# A nanobody against a helical face of a DUF6673 protein

The nanobody covers a mostly helical surface on a DUF6673 domain-containing protein from the Terrabacteria group. Leucine, valine and alanine side chains form a nonpolar patch there, with polar and charged residues around it.

Target sequence: MIEINGIKLEADFMDADFIGQYEDATRHLQQHALAQKVKHYDSLKEGYLEQIKVVNLYFNEIFGEGTADKIFAGKEKNLMAHLQAVATLTDWGNAEKKRLNDFTNKYTQRQAAQVQRQKAQMAGLVFHGKK

Starting nanobody: QVQLQESGGGLVQPGGSLRLSCAASGSTISTHLMGWYRQAPGKQREQVATIFLNFFFQYADSVKGRFTISRDNAKNTVYLQMNSLKPEDTAVYYCNAFPLGPSRPGPTSWGQGTQVTVSS

In silico complex, binder last:
């Protein structure tokens, strides 16, 4: 669950359907960015509006049609508001990734430490001998 | 509080290339709006290029097609590749980090700048 501009959005990093939509939308956002590197805009306004369209598609793809209309109501043409919304979602996604990685690393570190203790114990037996 | 250190400036002939680096420390820059600005003697500081995540790029008209901004999140670093350099590009180049999001309403951070000089 995340909240943007007072609108609560269902977000579950551990749900396979949600994470699939999130990954797909993020890939499409990056594809739009690559296309924009070569595009000419006649004005700042034109450039802002194109970026706003890309952000709207991103949120609608993740959370469903109509989402961007809700979260950007009253700010429809404000570029900064759109970039800030993407930052909020990105920070949430990074925090979820970190929580998963931290859990996995603790488990992996416990197993590695146990293996090292077993190896050290076996090495000690070889060096200190048997009678 | 992001701290920024620029490098890669120098003296180059017209038509040459330089790559500027901006190393960030103290915080990750993953959701900062990062940018390069420049200031020539007697002029106001002007935007050269900005980047946010991997989808938002903005360039000054005078550098489009010649300069490329990029980032390496693993190194917490932003780059400016400058090709086909002209004497008009001579300036001190500054890196800037602007925090986005309501939970991070800090001031912008500036580096100390790196000199780029383009002369024959």

Numbering is sequential along each chain rather than by an antibody scheme. All structures and binding changes here are computed predictions, not measurements.

At the start, the binder's CDR2 places Phe52, Leu53, Phe55, Phe56 and Phe57 against the target, around its Leu29, Ala33, Leu83 and Val86. Thr31 in CDR1 hydrogen-bonds to target Asp91, and Leu100 in CDR3 rests on target Met80. Each mutant is built from the best design so far, the incumbent, and compared with it. Swaps always refer to the binder.

## 1. L53Q/S103R

With L53Q/S103R, predicted affinity rises. In CDR2, Leu53 only packed against target Thr90, whereas Gln53 hydrogen-bonds to it. In CDR3, Ser103 had no steady contact, and the longer, positive Arg103 forms a salt bridge with target Asp91, although the binder's Thr31 loses its hydrogen bond there. Either new polar pairing could account for the gain. This mutant becomes the incumbent.

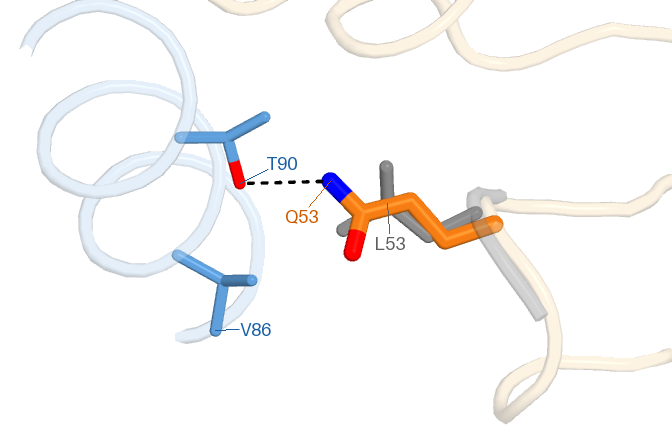
L53Q beside target Val86 and Thr90, with the old side chain gray, the new one orange and target residues blue. Only one of the repeated predictions is pictured each time, with dashes for its possible hydrogen bonds; the text counts only contacts that most of the models share.

## 2. S30T/F57Q

S30T/F57Q sends computed binding sharply down, and no reliable pose emerges. In the incumbent, Ser30 of CDR1 hydrogen-bonds to target Asn94, while Phe57 only grazes target Ala33. Threonine keeps a hydroxyl and the ring's contact is slight, so the contacts do not explain so large a loss. Both swaps are dropped.

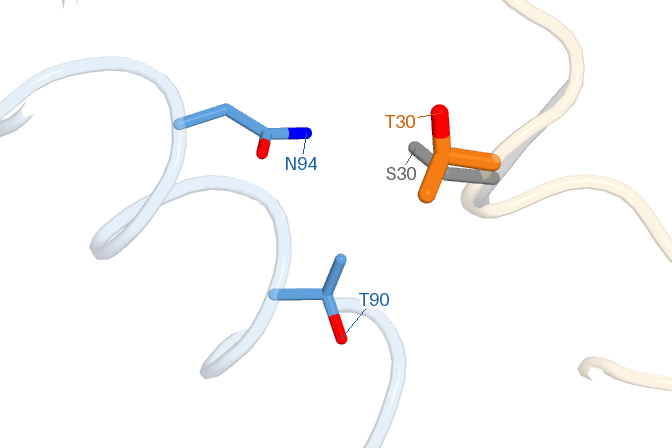
S30T near target Thr90 and Asn94, with the mutant laid onto the earlier pose.

## 3. Q53L/F57Q

Predicted binding is greatly reduced by Q53L/F57Q, again without a trustworthy pose. Leucine cannot make Gln53's hydrogen bond to target Thr90, but the starting design bound in the model with leucine here. Suspicion therefore falls on F57Q, shared with the previous mutant, though it is never tested alone. The incumbent stands.

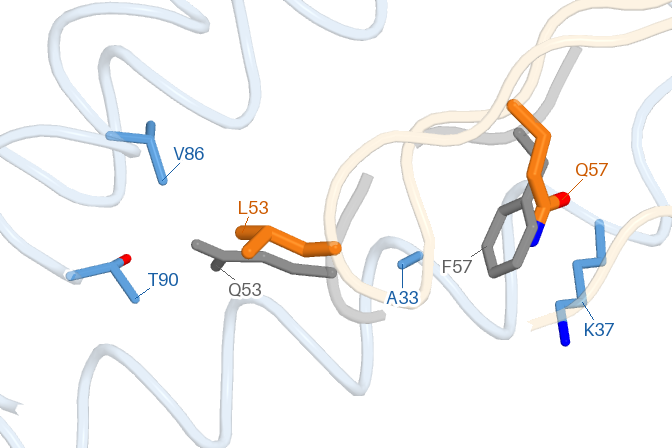
Q53L/F57Q with target Ala33, Lys37, Val86 and Thr90.

## 4. F55V/F56S

F55V/F56S is computed to be strongly unfavorable, and its placement is uncertain. The binder's Phe55 lay against target Leu29, Val55, Leu83 and Val86, and Phe56 against target Gln51, Leu79 and Leu83. Shrinking both side chains, and making one polar, probably leaves much of this nonpolar patch uncovered. Neither swap is kept.

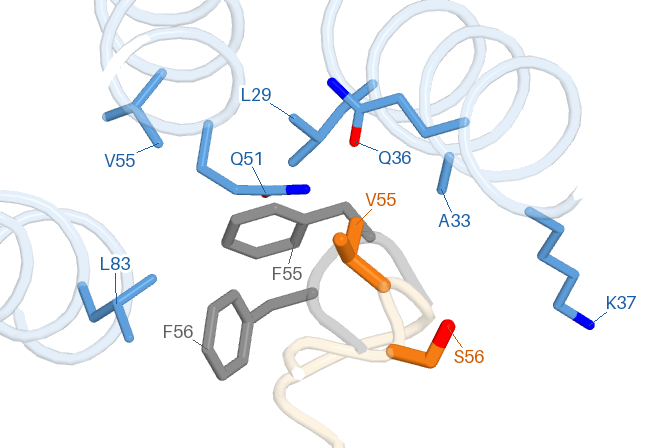
F55V/F56S laid onto the earlier pose, near target Leu29, Gln51, Val55 and Leu83.

## 5. L100F/R103G

The modelled interaction gets much weaker with L100F/R103G, which yields no dependable pose. Leu100 fitted against target Met80, Leu83 and Gln84, where a rigid ring may sit less easily. Glycine at 103 has no side chain to bridge to target Asp91. The two effects cannot be separated, and the incumbent remains.

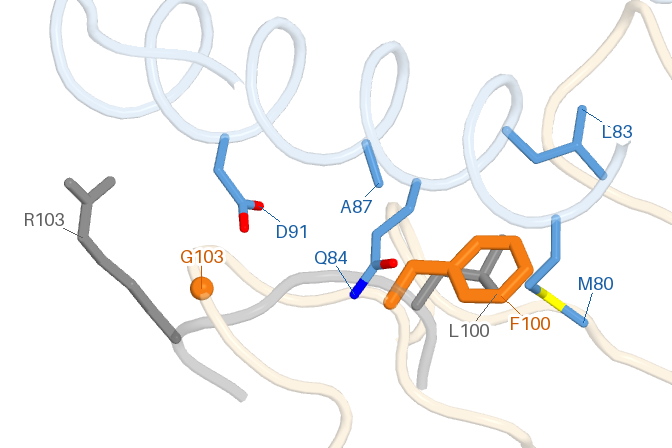
L100F/R103G with target Met80, Leu83, Gln84, Ala87 and Asp91.

## 6. S30G/F56I/F57M

Predicted affinity falls steeply for S30G/F56I/F57M. Gly30 lacks the hydroxyl that bonded to target Asn94. Ile56 keeps the contact with target Gln51 but misses Leu79 and Leu83, which the larger ring reached. Met57 gains a backbone hydrogen bond to target Gln51, but the binder's Phe55 leaves target Leu83 and the Arg103 salt bridge disappears. The losses span all three loops, and the mutant is discarded.

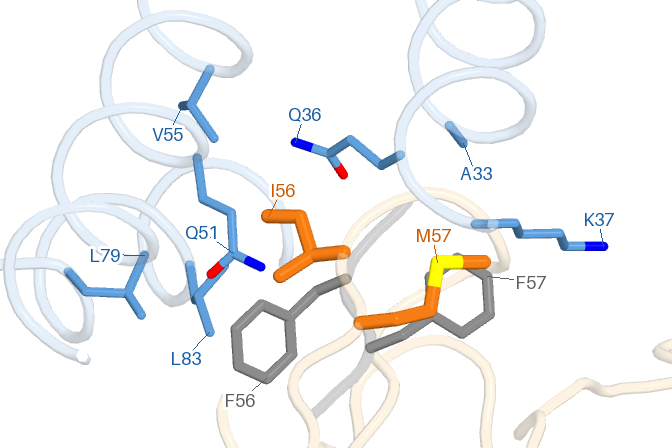
F56I/F57M near target Ala33, Gln51, Leu79 and Leu83.

## 7. L33M/G101S

L33M/G101S improves predicted binding. In CDR1, Leu33 had no steady contact, and Met33 just reaches target Leu83. In CDR3, Ser101 packs on target Ala87, which glycine only brushed. Arg103 gives up its salt bridge but meets target Thr88, Arg104 settles against target Asp91, and Leu100 loses target Leu83 and Gln84. A better overall seating of CDR3 may be responsible. Both swaps are carried forward.

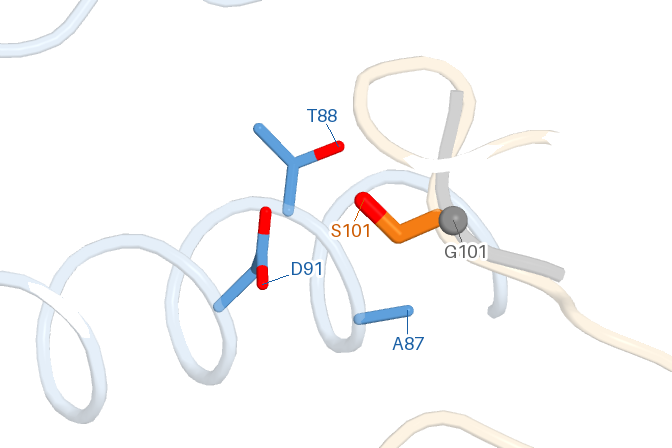
G101S beside target Ala87, Thr88 and Asp91.

## 8. F55E/S101D/R104M

Computed binding goes far down with F55E/S101D/R104M, and the model cannot place the binder with confidence. Glu55 brings a charge to the position that covered target Leu29, Leu83 and Val86. Asp101 replaces the serine on target Ala87 with an acid, while Met104 cannot keep arginine's salt bridge to target Asp91. Any of these could hurt, and none is retained.

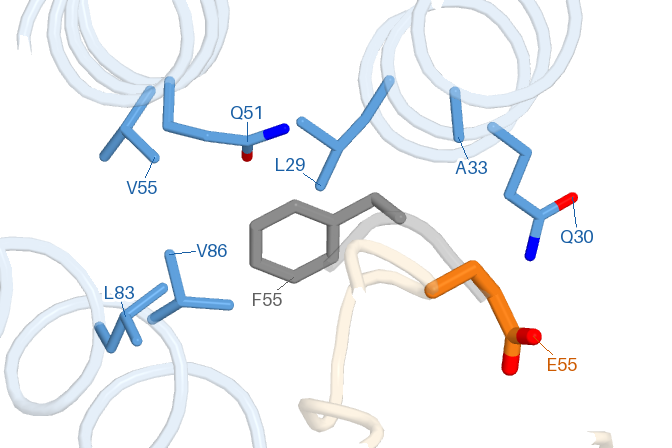
F55E laid onto the earlier pose, among target Leu29, Val55, Leu83 and Val86.

## 9. S30D/F52Y/P102G

For S30D/F52Y/P102G, predicted affinity falls a long way. Asp30 still bonds to target Asn94 and adds packing on Thr90. Tyr52 keeps phenylalanine's contacts with target Leu83, Val86 and Ala87, and adds a hydrogen bond to the Ala87 backbone. Gly102, however, loses proline's contact with target Gln84, and both CDR3 arginines lose packing. A more flexible loop may outweigh the added bond. The incumbent holds.

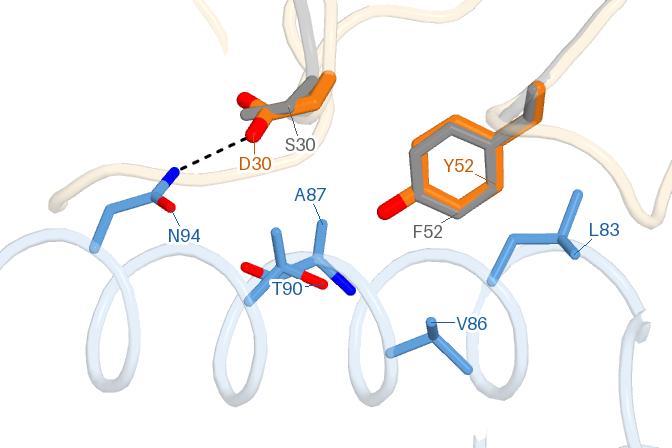
F52Y/S30D with target Leu83, Val86, Ala87, Thr90 and Asn94.

## 10. H32F/F55L/P102E

The modelled interaction gets stronger with H32F/F55L/P102E. Binder position 32 has no steady contact before or after. Leu55 covers target Leu29, Leu83 and Val86 as the ring did, so aromaticity seems unnecessary here, and its backbone bonds to target Gln51. Position 102 trades packing on target Gln84 for a backbone hydrogen bond to target Thr88, possible because glutamate has the amide hydrogen that proline lacks. Leu100 and Arg103 also gain packing, though a few CDR1 and CDR2 contacts lapse. All three swaps enter the incumbent, with the credit undivided.

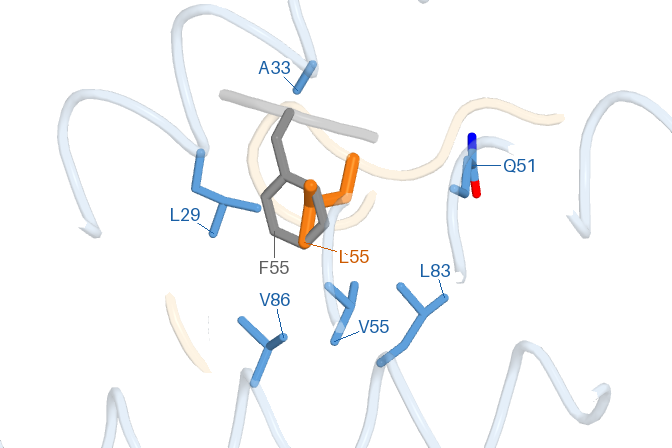
F55L among target Leu29, Gln51, Leu83 and Val86.

## 11. S30E/S101G

S30E/S101G is computed to be highly unfavorable. Glu30 preserves the bond to target Asn94, but Gly101 cannot reproduce the hydrogen bond that Ser101 now makes to target Asp91. The binder's Thr31 picks up a bond to that aspartate, while Glu102 and Arg103 lose their hold on target Thr88. The serine may help position its loop, although Glu30 could share the blame. The incumbent is retained.

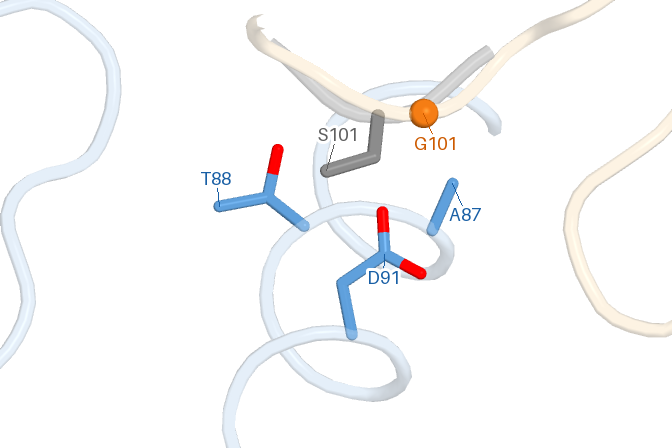
S101G beside target Ala87, Thr88 and Asp91.

## 12. S30K/F57D/S101D

Predicted binding is much reduced with S30K/F57D/S101D. Lys30 packs on target Thr90 but loses the Asn94 bond. Asp57 replaces the ring's packing on target Lys37 with a salt bridge. Asp101 bonds to target Thr88 but puts a negative charge close to Asp91, and Arg103 loses packing on target Asp91 and Trp92. Repulsion between the acids plausibly contributes, and the new salt bridge does not rescue the mutant, which is set aside.

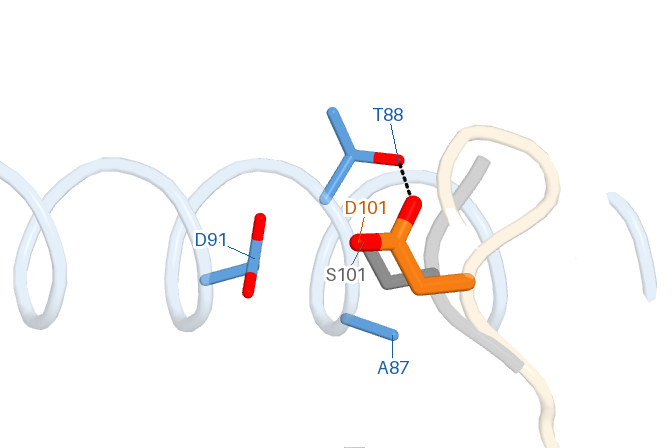
S101D next to target Ala87, Thr88 and Asp91.

## 13. Q53H/L55M/R103H

Q53H/L55M/R103H takes computed binding down heavily. His53 maintains the hydrogen bond to target Thr90. Met55 stays on target Leu29 but shifts from Leu83 and Val86 toward target His32, Ala33 and Val54. His103, shorter than arginine and mostly neutral, keeps only target Thr88, losing Trp92 and the Asp91 salt bridge. The changes at 55 and 103 look the likelier causes. The incumbent stays.

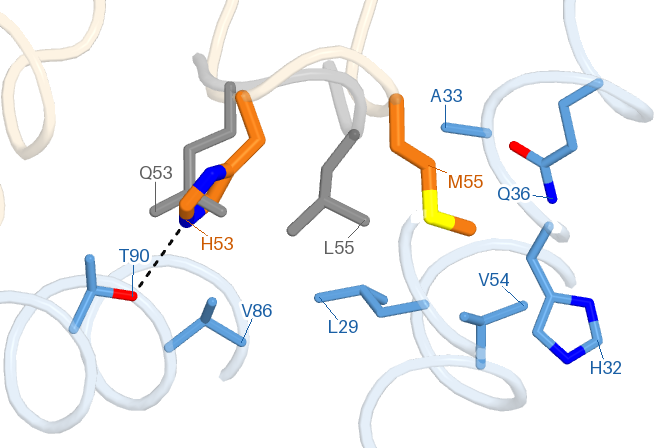
L55M/Q53H with target Leu29, His32, Ala33, Val54, Val86 and Thr90.

## 14. F57Q/S101L/R103Y

With F57Q/S101L/R103Y, the modelled interaction gets far weaker. The binder adopts a different pose, and Gln57 has no steady contact where phenylalanine lay on target Lys37. Leu101 moves to target Leu83 and Val86, and Tyr103 to target Leu44, Tyr48 and Leu79. Both positions previously bonded to target Asp91, so losing those polar links may free CDR3 to seek nonpolar surface. These swaps go no further.

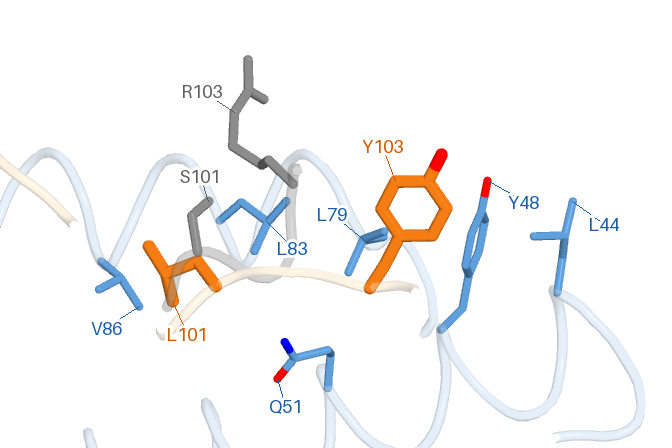
R103Y/S101L near target Leu44, Tyr48, Leu79, Leu83 and Val86, with the old binder laid onto the new pose.

## 15. T31S/Q58R

T31S/Q58R leaves predicted binding essentially unchanged. Ser31 packs on target Thr90 and Asp91 as threonine did, suggesting that the methyl group is dispensable. Position 58 in CDR2 makes no steady contact with either side chain. The binder's Gln53 and Asn54 gain hydrogen bonds to target Gln30 without evident benefit, and the incumbent keeps its place.

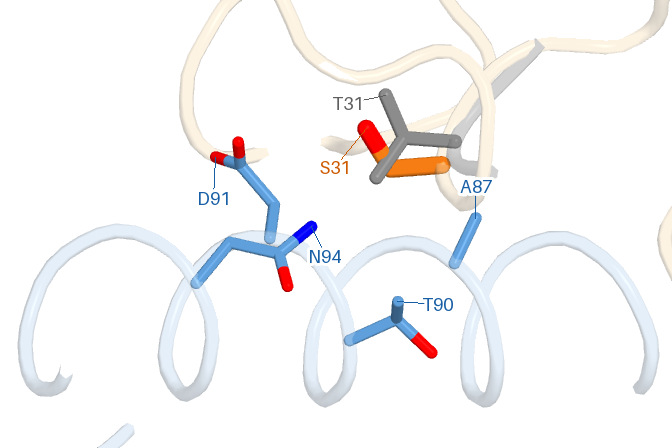
T31S with target Ala87, Thr90, Asp91 and Asn94.

## 16. T28Q/T31S/F98K

Predicted affinity rises with T28Q/T31S/F98K. In CDR1, the longer Gln28 packs on target Asn94, which threonine scarcely reached, and Ser31 again preserves its contacts. Position 98 in CDR3 has no steady contact before or after. Hydrogen bonds to target Gln30 reappear, now including one from the Asn54 backbone. Since T31S and similar bonds brought no gain in the previous mutant, Gln28 or an indirect effect of Lys98 is the likelier source. All three swaps are kept.

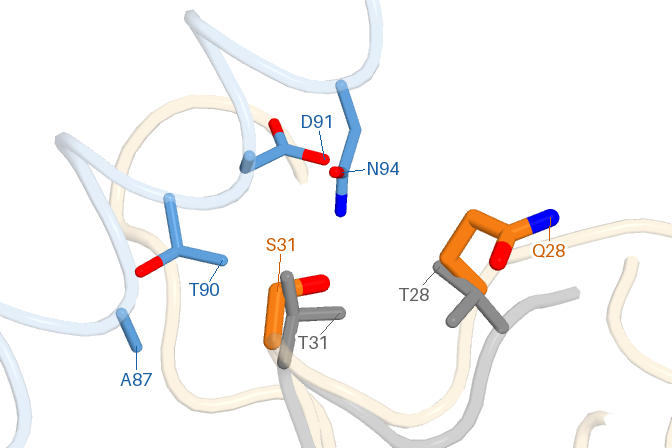
T31S/T28Q beside target Thr90, Asp91 and Asn94.

## The resulting design and what the predictions favor

Mutant 16 is the best design overall, with a confidently modelled interface and predicted binding far above the start. It carries T28Q/T31S/H32F/L33M/L53Q/F55L/F98K/G101S/P102E/S103R.

Final nanobody: QVQLQESGGGLVQPGGSLRLSCAASGSQISSFMMGWYRQAPGKQREQVATIFQNLFFQYADSVKGRFTISRDNAKNTVYLQMNSLKPEDTAVYYCNAKPLSERRPGPTSWGQGTQVTVSS

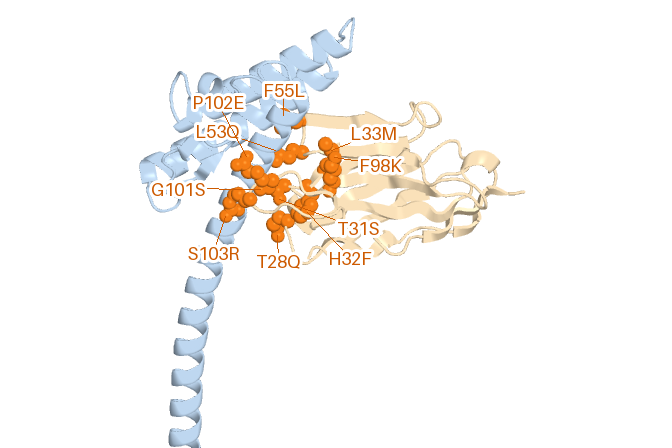
The whole final complex, with the target pale blue, the binder pale orange and side chains that differ from the start as orange spheres.

Every mutant combines swaps, so preferences at single positions are inferences. The predictions favor nonpolar CDR2 side chains over target Leu29, Leu79, Leu83 and Val86: phenylalanine at binder positions 52 and 56, and leucine or phenylalanine at 55. Next to these, they favor Phe57 against target Lys37, and the amides of Gln53 and Asn54 facing target Thr90 and Gln30.

Around target Asp91, they favor hydrogen-bond donors and positive charge from CDR3, supplied by Ser101, Arg103 and Arg104. Leu100 covers target Gln84 and Ala87, and Glu102 offers a backbone bond to target Thr88. In CDR1, Gln28 and Ser30 meet target Asn94, while position 31 accepts serine or threonine.

The changes to avoid are those seen only in mutants with much weaker predicted binding: replacing Ser30, Phe56 or Phe57, putting valine, methionine or glutamate at 55, placing an acid at 101, and removing either CDR3 arginine. An added hydrogen bond or salt bridge is not enough in these predictions when the surrounding contacts are lost.